# A nanobody against an SH3b domain-containing protein

The site considered here, on an SH3b domain-containing protein from Thiodictyon, poses a mixed chemical problem. Its strands display nonpolar side chains among charged ones, while a neighboring loop rich in small residues offers mostly backbone. A binder must cover the greasy surface without leaving polar groups unpaired. Every structure and binding effect described here is predicted by computation, and none is measured.

Target sequence: MKAIIMASLLVLTASAATYAGDDVCFGRVTGISDRYNPAKGSGFLALRAGPTPSATQLGELFQGDRVVVLKRRGGWLNIIADNQQQGWVSSKYISSSCK

Starting nanobody: DVQLVESGGGLVQAGGSLRLSCAASGFTVSRYLMYWGRQAPGKGREWVSGISARNGDTAYASSVKGRFTISRDNAKNTLYLQMNNLKPEDTALYYCVKLDVYSDDDSDEVTVEYYWGQGTQVTVSS

Residues are numbered sequentially along each chain, not by an antibody scheme. Substitutions are always in the binder, whose recognition loops are CDR1, CDR2 and CDR3. Each step is compared with the parent, the best design up to that point.

Step 1. A59V in CDR2 accompanies D105Y and V110Y in CDR3. In the parent, A59 rests on target F26, the backbone of D105 hydrogen-bonds to target R73, and V110 lies against target L70, K71 and N78, with a backbone bond to Q86. The combination is expected to hurt binding severely and is dropped. No reliable bound arrangement emerges. Tyrosine may be too large for the space at 110, but any of the three could be responsible.

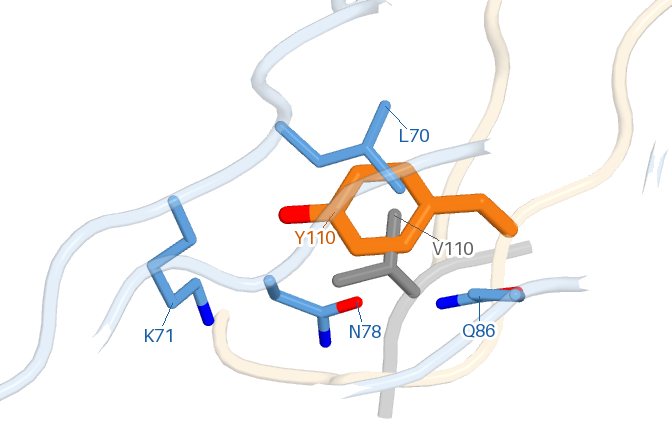
V110Y near target L70, K71, N78 and Q86, with the old side chain in gray, the new one in orange and target residues in blue. Each close-up shows one of several predicted models, with close polar atoms joined by dashes; the text counts only contacts that most of the models share.

Step 2. L33V in CDR1 is joined by S52T and N55R in CDR2. L33 touches target V24 and F26, S52 also meets F26, and N55 has no lasting partner. Together they are expected to help, and the variant becomes the parent. V33 and T52 keep the same neighbors, while R55 makes no consistent contact, so the contacts leave the gain unexplained. Compact, β-branched side chains may simply fit this patch better.

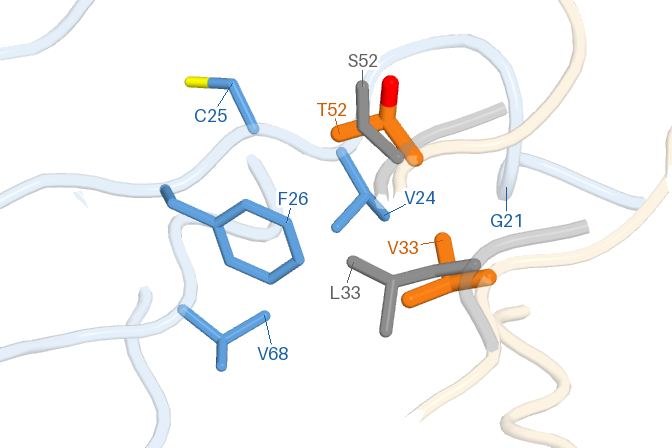
L33V and S52T beside target V24, C25 and F26.

Step 3. The substitutions are Y32N in CDR1, A59M in CDR2 and D104N in CDR3. Y32 leans on target Y19, A59 touches target F26, and D104 hydrogen-bonds to target S15 and, through its backbone, to K71. This set is expected to help, and all three are carried forward. N32 now hydrogen-bonds to target Y19, M59 spans target F26 and R66, and N104 nestles against target S15, bonding to its backbone while keeping the K71 link. These gains plausibly outweigh the backbone bonds lost by binder R31 and Y60, though the credit cannot be divided.

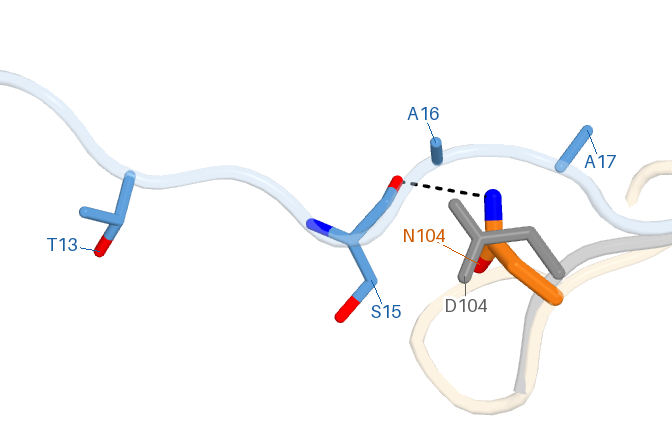
D104N beside target T13, S15, A16 and A17.

Step 4. V33S in CDR1, G50W in CDR2 and V110Q in CDR3 are made together. V33 now contacts target V24, G50 only grazes target F26, and V110 sits against target L70, K71 and N78. The variant is expected to hurt binding badly, so the parent stays. S33 still meets V24, but the binder shifts as W50 lies across target V24, F26 and V68. Q110 bonds to the backbone of target R72 and gives up L70 and N78, while binder V101 loses its backbone bond to target A20. The new indole may gain surface at the price of displacing established contacts.

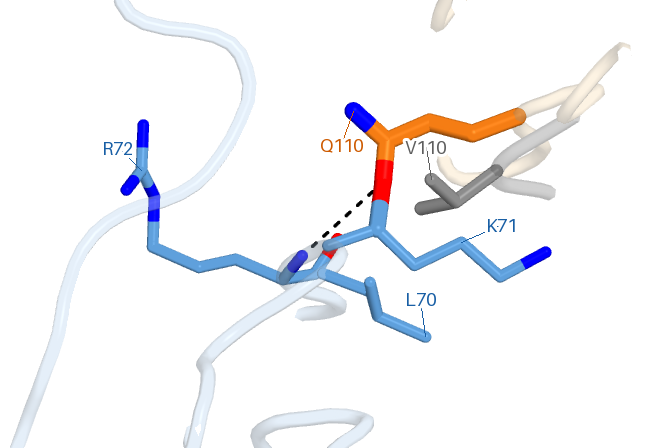
V110Q near target L70, K71 and R72, with the old binder laid onto the new pose.

Step 5. Y35M, in CDR1, replaces a tyrosine that has no consistent contact with the target. It is expected to help, and the variant takes over as parent. M35 reaches target F26, and binder framework residue W47 gains contact with target D82 and Q84. Because the substitution is made alone, the benefit belongs to it. A flexible, nonpolar thioether probably adapts to the phenyl ring in a way the rigid tyrosine cannot.

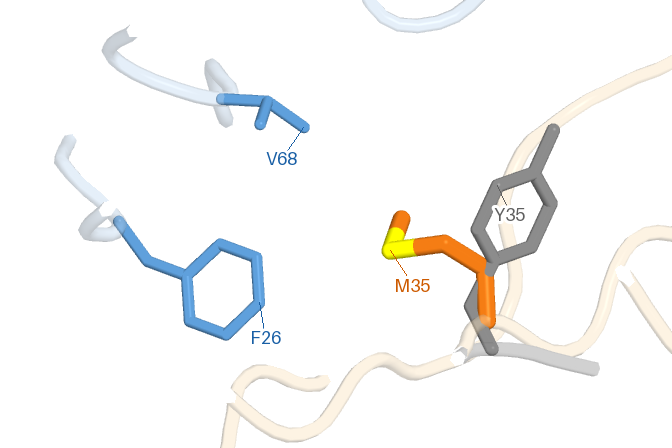
Y35M beside target F26 and V68.

Step 6. R54Y alters a CDR2 arginine that lies against target D22 and forms a salt bridge with it. Expected binding is essentially unchanged, and the parent is kept. Y54 still touches D22 without the charge pairing, and binder D105 gains a backbone bond to target R73. The salt bridge appears dispensable, perhaps because water competes well for both charges.

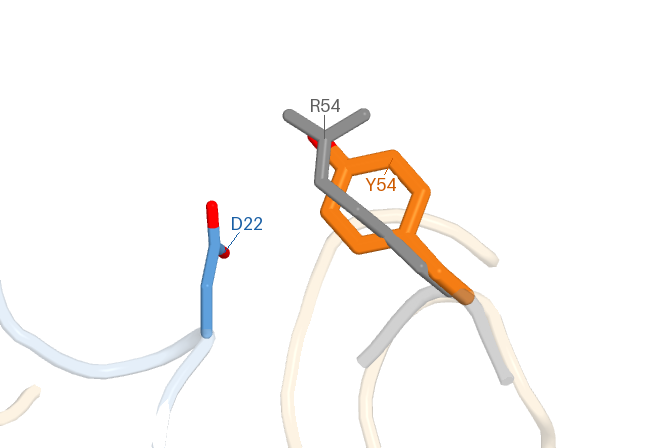
R54Y next to target D22.

Step 7. N32S in CDR1 is combined with V101L and Y102N in CDR3. N32 hydrogen-bonds to target Y19. V101 pairs backbone to backbone with target A20 and touches A20, V24 and L70, while Y102 covers target T18 and Y19. The three are expected to hurt greatly and are discarded. S32 loses its partner, N102 merely brushes T18, and L101 meets Y19 and L70 without the A20 bond. Binder N104 also lets go of target S15, suggesting that the hold on the whole target loop loosens.

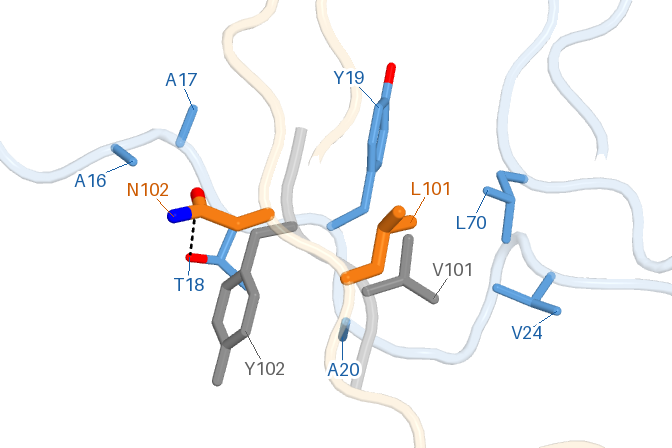
V101L and Y102N near target T18, Y19, A20, V24 and L70.

Step 8. Y102D puts a carboxylate in place of the CDR3 ring that covers target T18 and Y19. On its own it is expected to hurt, and the parent stands. D102 finds no stable partner. Binder N32 and D100 lose target Y19, and binder V101 loses its bond to target A20. The ring seems to steady the target loop for its neighbors, which a short, charged side chain cannot do.

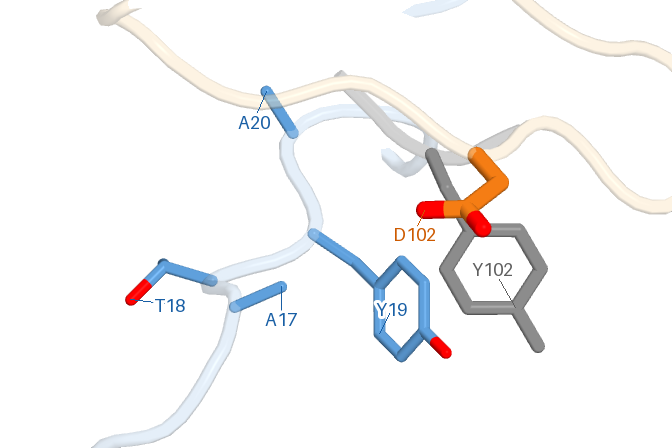
Y102D beside target A17, T18, Y19 and A20.

Step 9. A53V in CDR2 comes with D100N and V110I in CDR3. A53 skims target G21 and D22, D100 lies against target Y19, and V110 meets target L70, K71 and N78. These substitutions are expected to hurt and are not kept. V53 contacts D22 and I110 adds target W88, but N100 withdraws from Y19 and binder R54 loses its salt bridge. Since step 6 tolerates losing that bridge, the weaker Y19 contact or crowding by the larger residues seems a likelier cause.

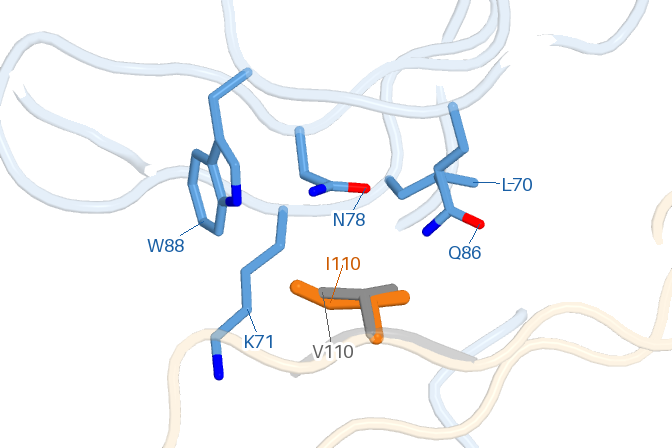
V110I among target L70, K71, N78, Q86 and W88.

Step 10. L99P, V101I and V112D all fall in CDR3. L99 lightly touches target V68 and I80, V101 meets target A20, V24 and L70, and V112 rests on target L70 and I80. The set is expected to hurt severely, leaving the parent in place. The complex can no longer be modelled with confidence. Proline could distort the base of the loop, and aspartate would bring a charge to a nonpolar patch, but neither is tested separately.

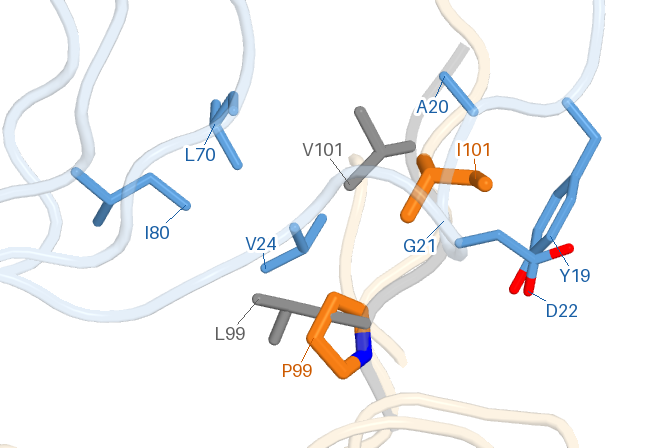
V101I and L99P near target A20, V24, L70 and I80, with the variant laid onto the earlier design's pose.

Step 11. M35Y in CDR1 and M59A in CDR2 restore starting residues, alongside Y102D in CDR3. Both methionines touch target F26, M59 also reaches target R66, and Y102 covers target T18 and Y19. Together they are expected to hurt a great deal and are set aside. Y35 and D102 make no lasting contacts, A59 retains only F26, and binder W47 trades target D82 and Q84 for F26. The result fits steps 5 and 8, with both the F26 patch and the target loop apparently weakened.

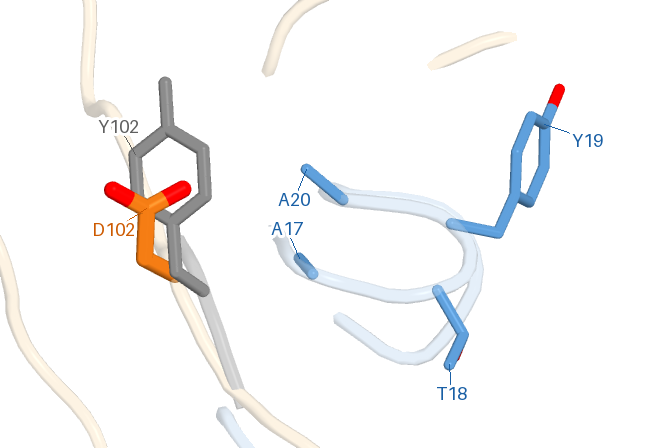
Y102D near target A17, T18, Y19 and A20.

Step 12. CDR3 receives D108V, V110W and V112I. D108 forms a salt bridge with target R73 and touches P51 and W88. V110 lies against target L70, K71 and N78, and V112 against L70 and I80. This more hydrophobic loop is expected to hurt sharply, and the parent remains. I112 adds target Q86, but V108 forfeits the salt bridge, and W110 reaches target A20 while losing N78 and the backbone bond to Q86. Binder contacts with target S15 and Y19 also fall away, so the added bulk may be pushing CDR3 out of position.

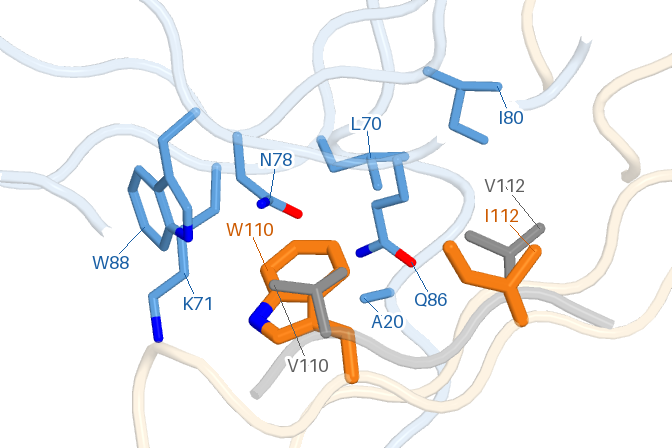
V110W and V112I among target A20, L70, K71, N78, I80 and Q86.

Step 13. M59A in CDR2 is made with S103G and D106E in CDR3. M59 spans target F26 and R66, S103 pairs with the backbone of target T18, and D106 hydrogen-bonds to target S15. The variant is expected to hurt and goes no further. G103 and E106 preserve their hydrogen bonds, but A59 loses R66, binder M35 leaves target F26, and binder W47 moves as in step 11. That recurrence suggests M59 helps organize this face, though glycine's flexibility could also carry a cost.

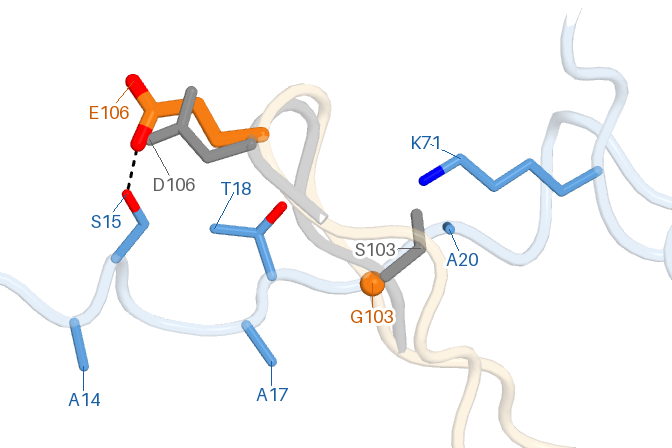
S103G and D106E near target S15, A17, T18 and K71.

Step 14. D100L exchanges the CDR3 aspartate lying against target Y19 for a nonpolar residue of similar size. It is expected to hurt, so aspartate is retained. L100 still touches Y19, and the contacts do not account for the difference. The carboxylate may help shape CDR3, which would also fit the result with asparagine in step 9.

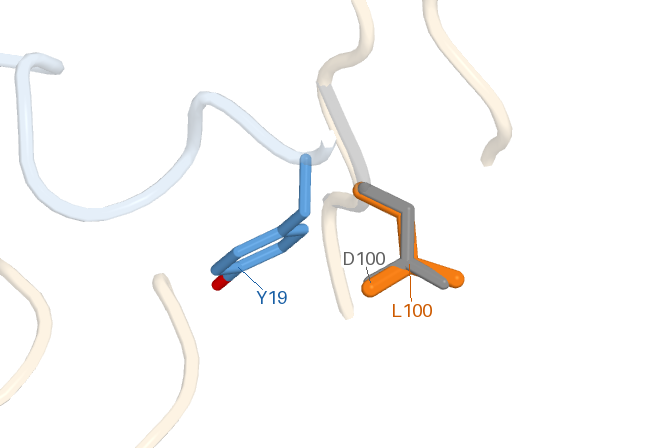
D100L beside target Y19.

Step 15. T52S in CDR2 accompanies D105E and E109D in CDR3. T52 contacts target F26, D105 only brushes target K71 and R73, and E109 has no regular partner. These are expected neither to help nor to hurt, and the parent is unchanged. S52 grazes target V24 and F26, while the two acids remain peripheral. Side-chain length seems to matter little at 105 and 109, and the methyl group of T52 appears to contribute little.

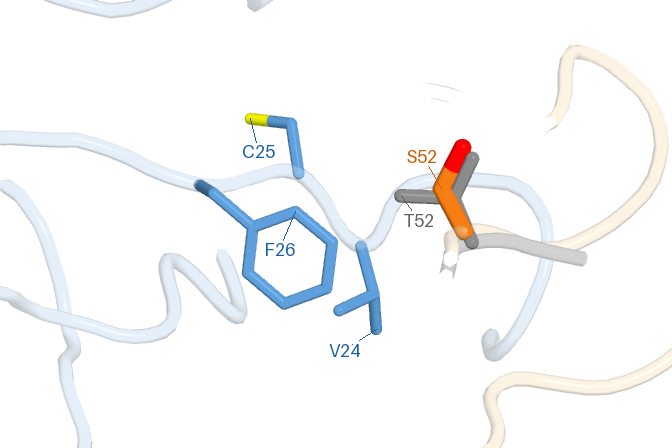
T52S near target V24, C25 and F26.

Step 16. V101F enlarges the CDR3 valine that touches target A20, V24 and L70 and pairs with the A20 backbone. This substitution alone is expected to hurt severely and is rejected. F101 contacts target G21, V24 and L70 but loses the backbone bond. Binder N104 parts from target S15, and binder V110 from target N78. The ring probably overfills a small recess and levers the chains apart.

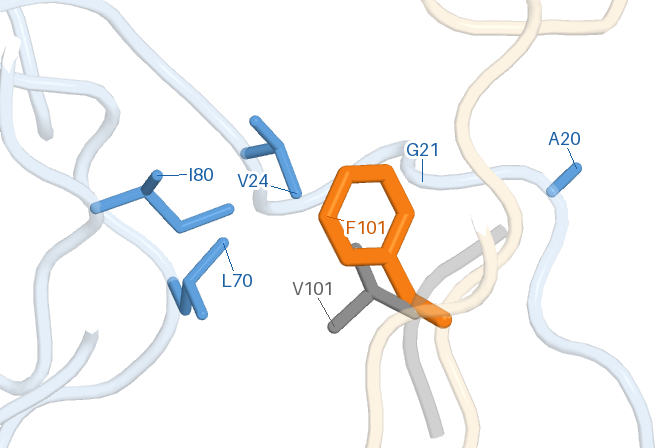
V101F among target A20, G21, V24, L70 and I80.

Step 17. V33L in CDR1, T52M in CDR2 and L99A in CDR3 are introduced together. V33 touches target V24, T52 touches target F26, and L99 skims target V68 and I80. The combination is expected to hurt heavily, and the parent holds. L33 adds F26 and M52 spreads over target V24, C25 and F26, yet binder M35 loses F26 and A99 touches nothing consistently. The larger residues may crowd out M35, while alanine may leave a gap beneath CDR3.

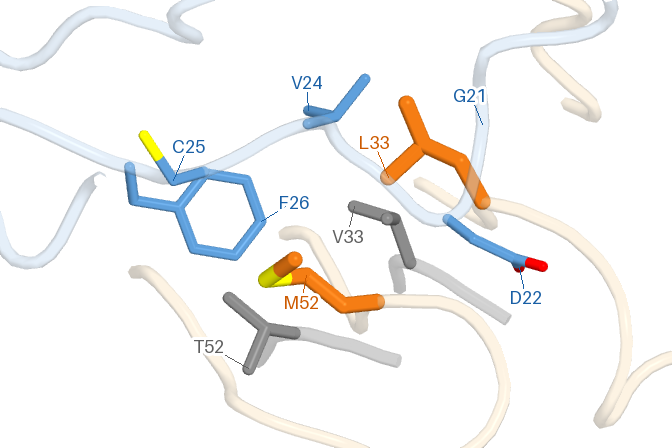
T52M and V33L beside target V24, C25 and F26.

Step 18. I51G and R54Y in CDR2 are paired with V101L in CDR3. I51 grazes target F26, R54 forms its salt bridge with target D22, and V101 meets target A20, V24 and L70. The three are expected to hurt and are not carried forward. G51 still grazes F26, Y54 scarcely reaches D22, and L101 keeps the A20 backbone bond while adding target G21. With R54Y neutral alone, suspicion falls on a tight fit for leucine or on lost support for CDR2 at position 51.

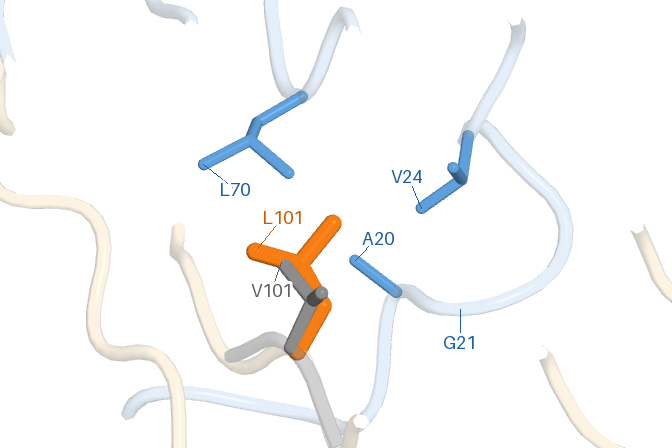
V101L among target A20, G21, V24 and L70.

Step 19. Y102M places a flexible chain where the CDR3 tyrosine covers target T18 and Y19. It is expected to hurt, and tyrosine stays. M102 touches target A17, T18 and Y19, and binder R31 and R45 gain backbone bonds, but binder N32 and D100 both lose Y19. As with aspartate, the likely shortcoming is the absence of a flat ring to hold target Y19 in place for its other partners.

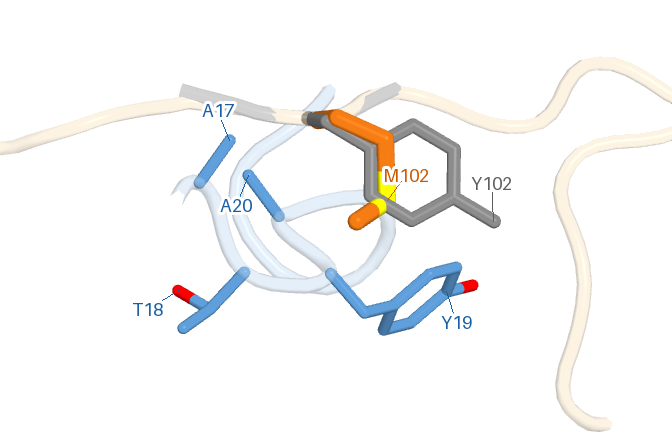
Y102M beside target A17, T18, Y19 and A20.

The best design overall is the parent formed in step 5, carrying Y32N, L33V, Y35M, S52T, N55R, A59M and D104N. Its interface is modelled with confidence, and it is predicted to bind far better than the starting nanobody.

Final nanobody: DVQLVESGGGLVQAGGSLRLSCAASGFTVSRNVMMWGRQAPGKGREWVSGITARRGDTMYASSVKGRFTISRDNAKNTLYLQMNNLKPEDTALYYCVKLDVYSNDDSDEVTVEYYWGQGTQVTVSS

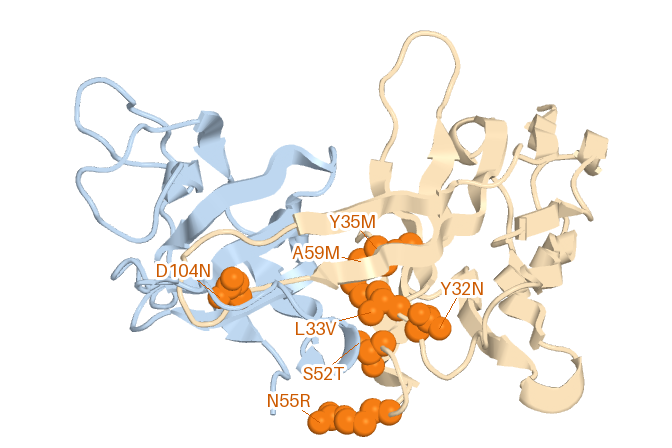
The whole final complex, with the target in pale blue, the binder in pale orange and the side chains that differ from the start as orange spheres.

Against this target, the predictions favor close fit over added bulk. Around target V24 and F26, they favor compact binder residues at 33 and 52 and flexible methionines at 35 and 59, with the clearest evidence for M35. Along the target loop from S15 to A20, they favor valine at binder position 101, tyrosine at 102 and aspartate at 100, each supported by a single substitution. Asparagines at 32 and 104 supply hydrogen bonds there, although their benefit is seen only in combination.

On the target strands, the favored design sets binder V110 and V112 against the surface around L70 and I80, and pairs binder D108 with target R73. These preferences are less certain, since those positions change only in groups. Binder position 54 accepts tyrosine, and 105 and 109 tolerate either acid. The predictions argue against an aromatic ring at 101 and against removing the ring at 102. More tentatively, they disfavor large residues at 50, 52 or 110, a charge at 112, and changes that break the backbone pairing between CDR3 and the target loop.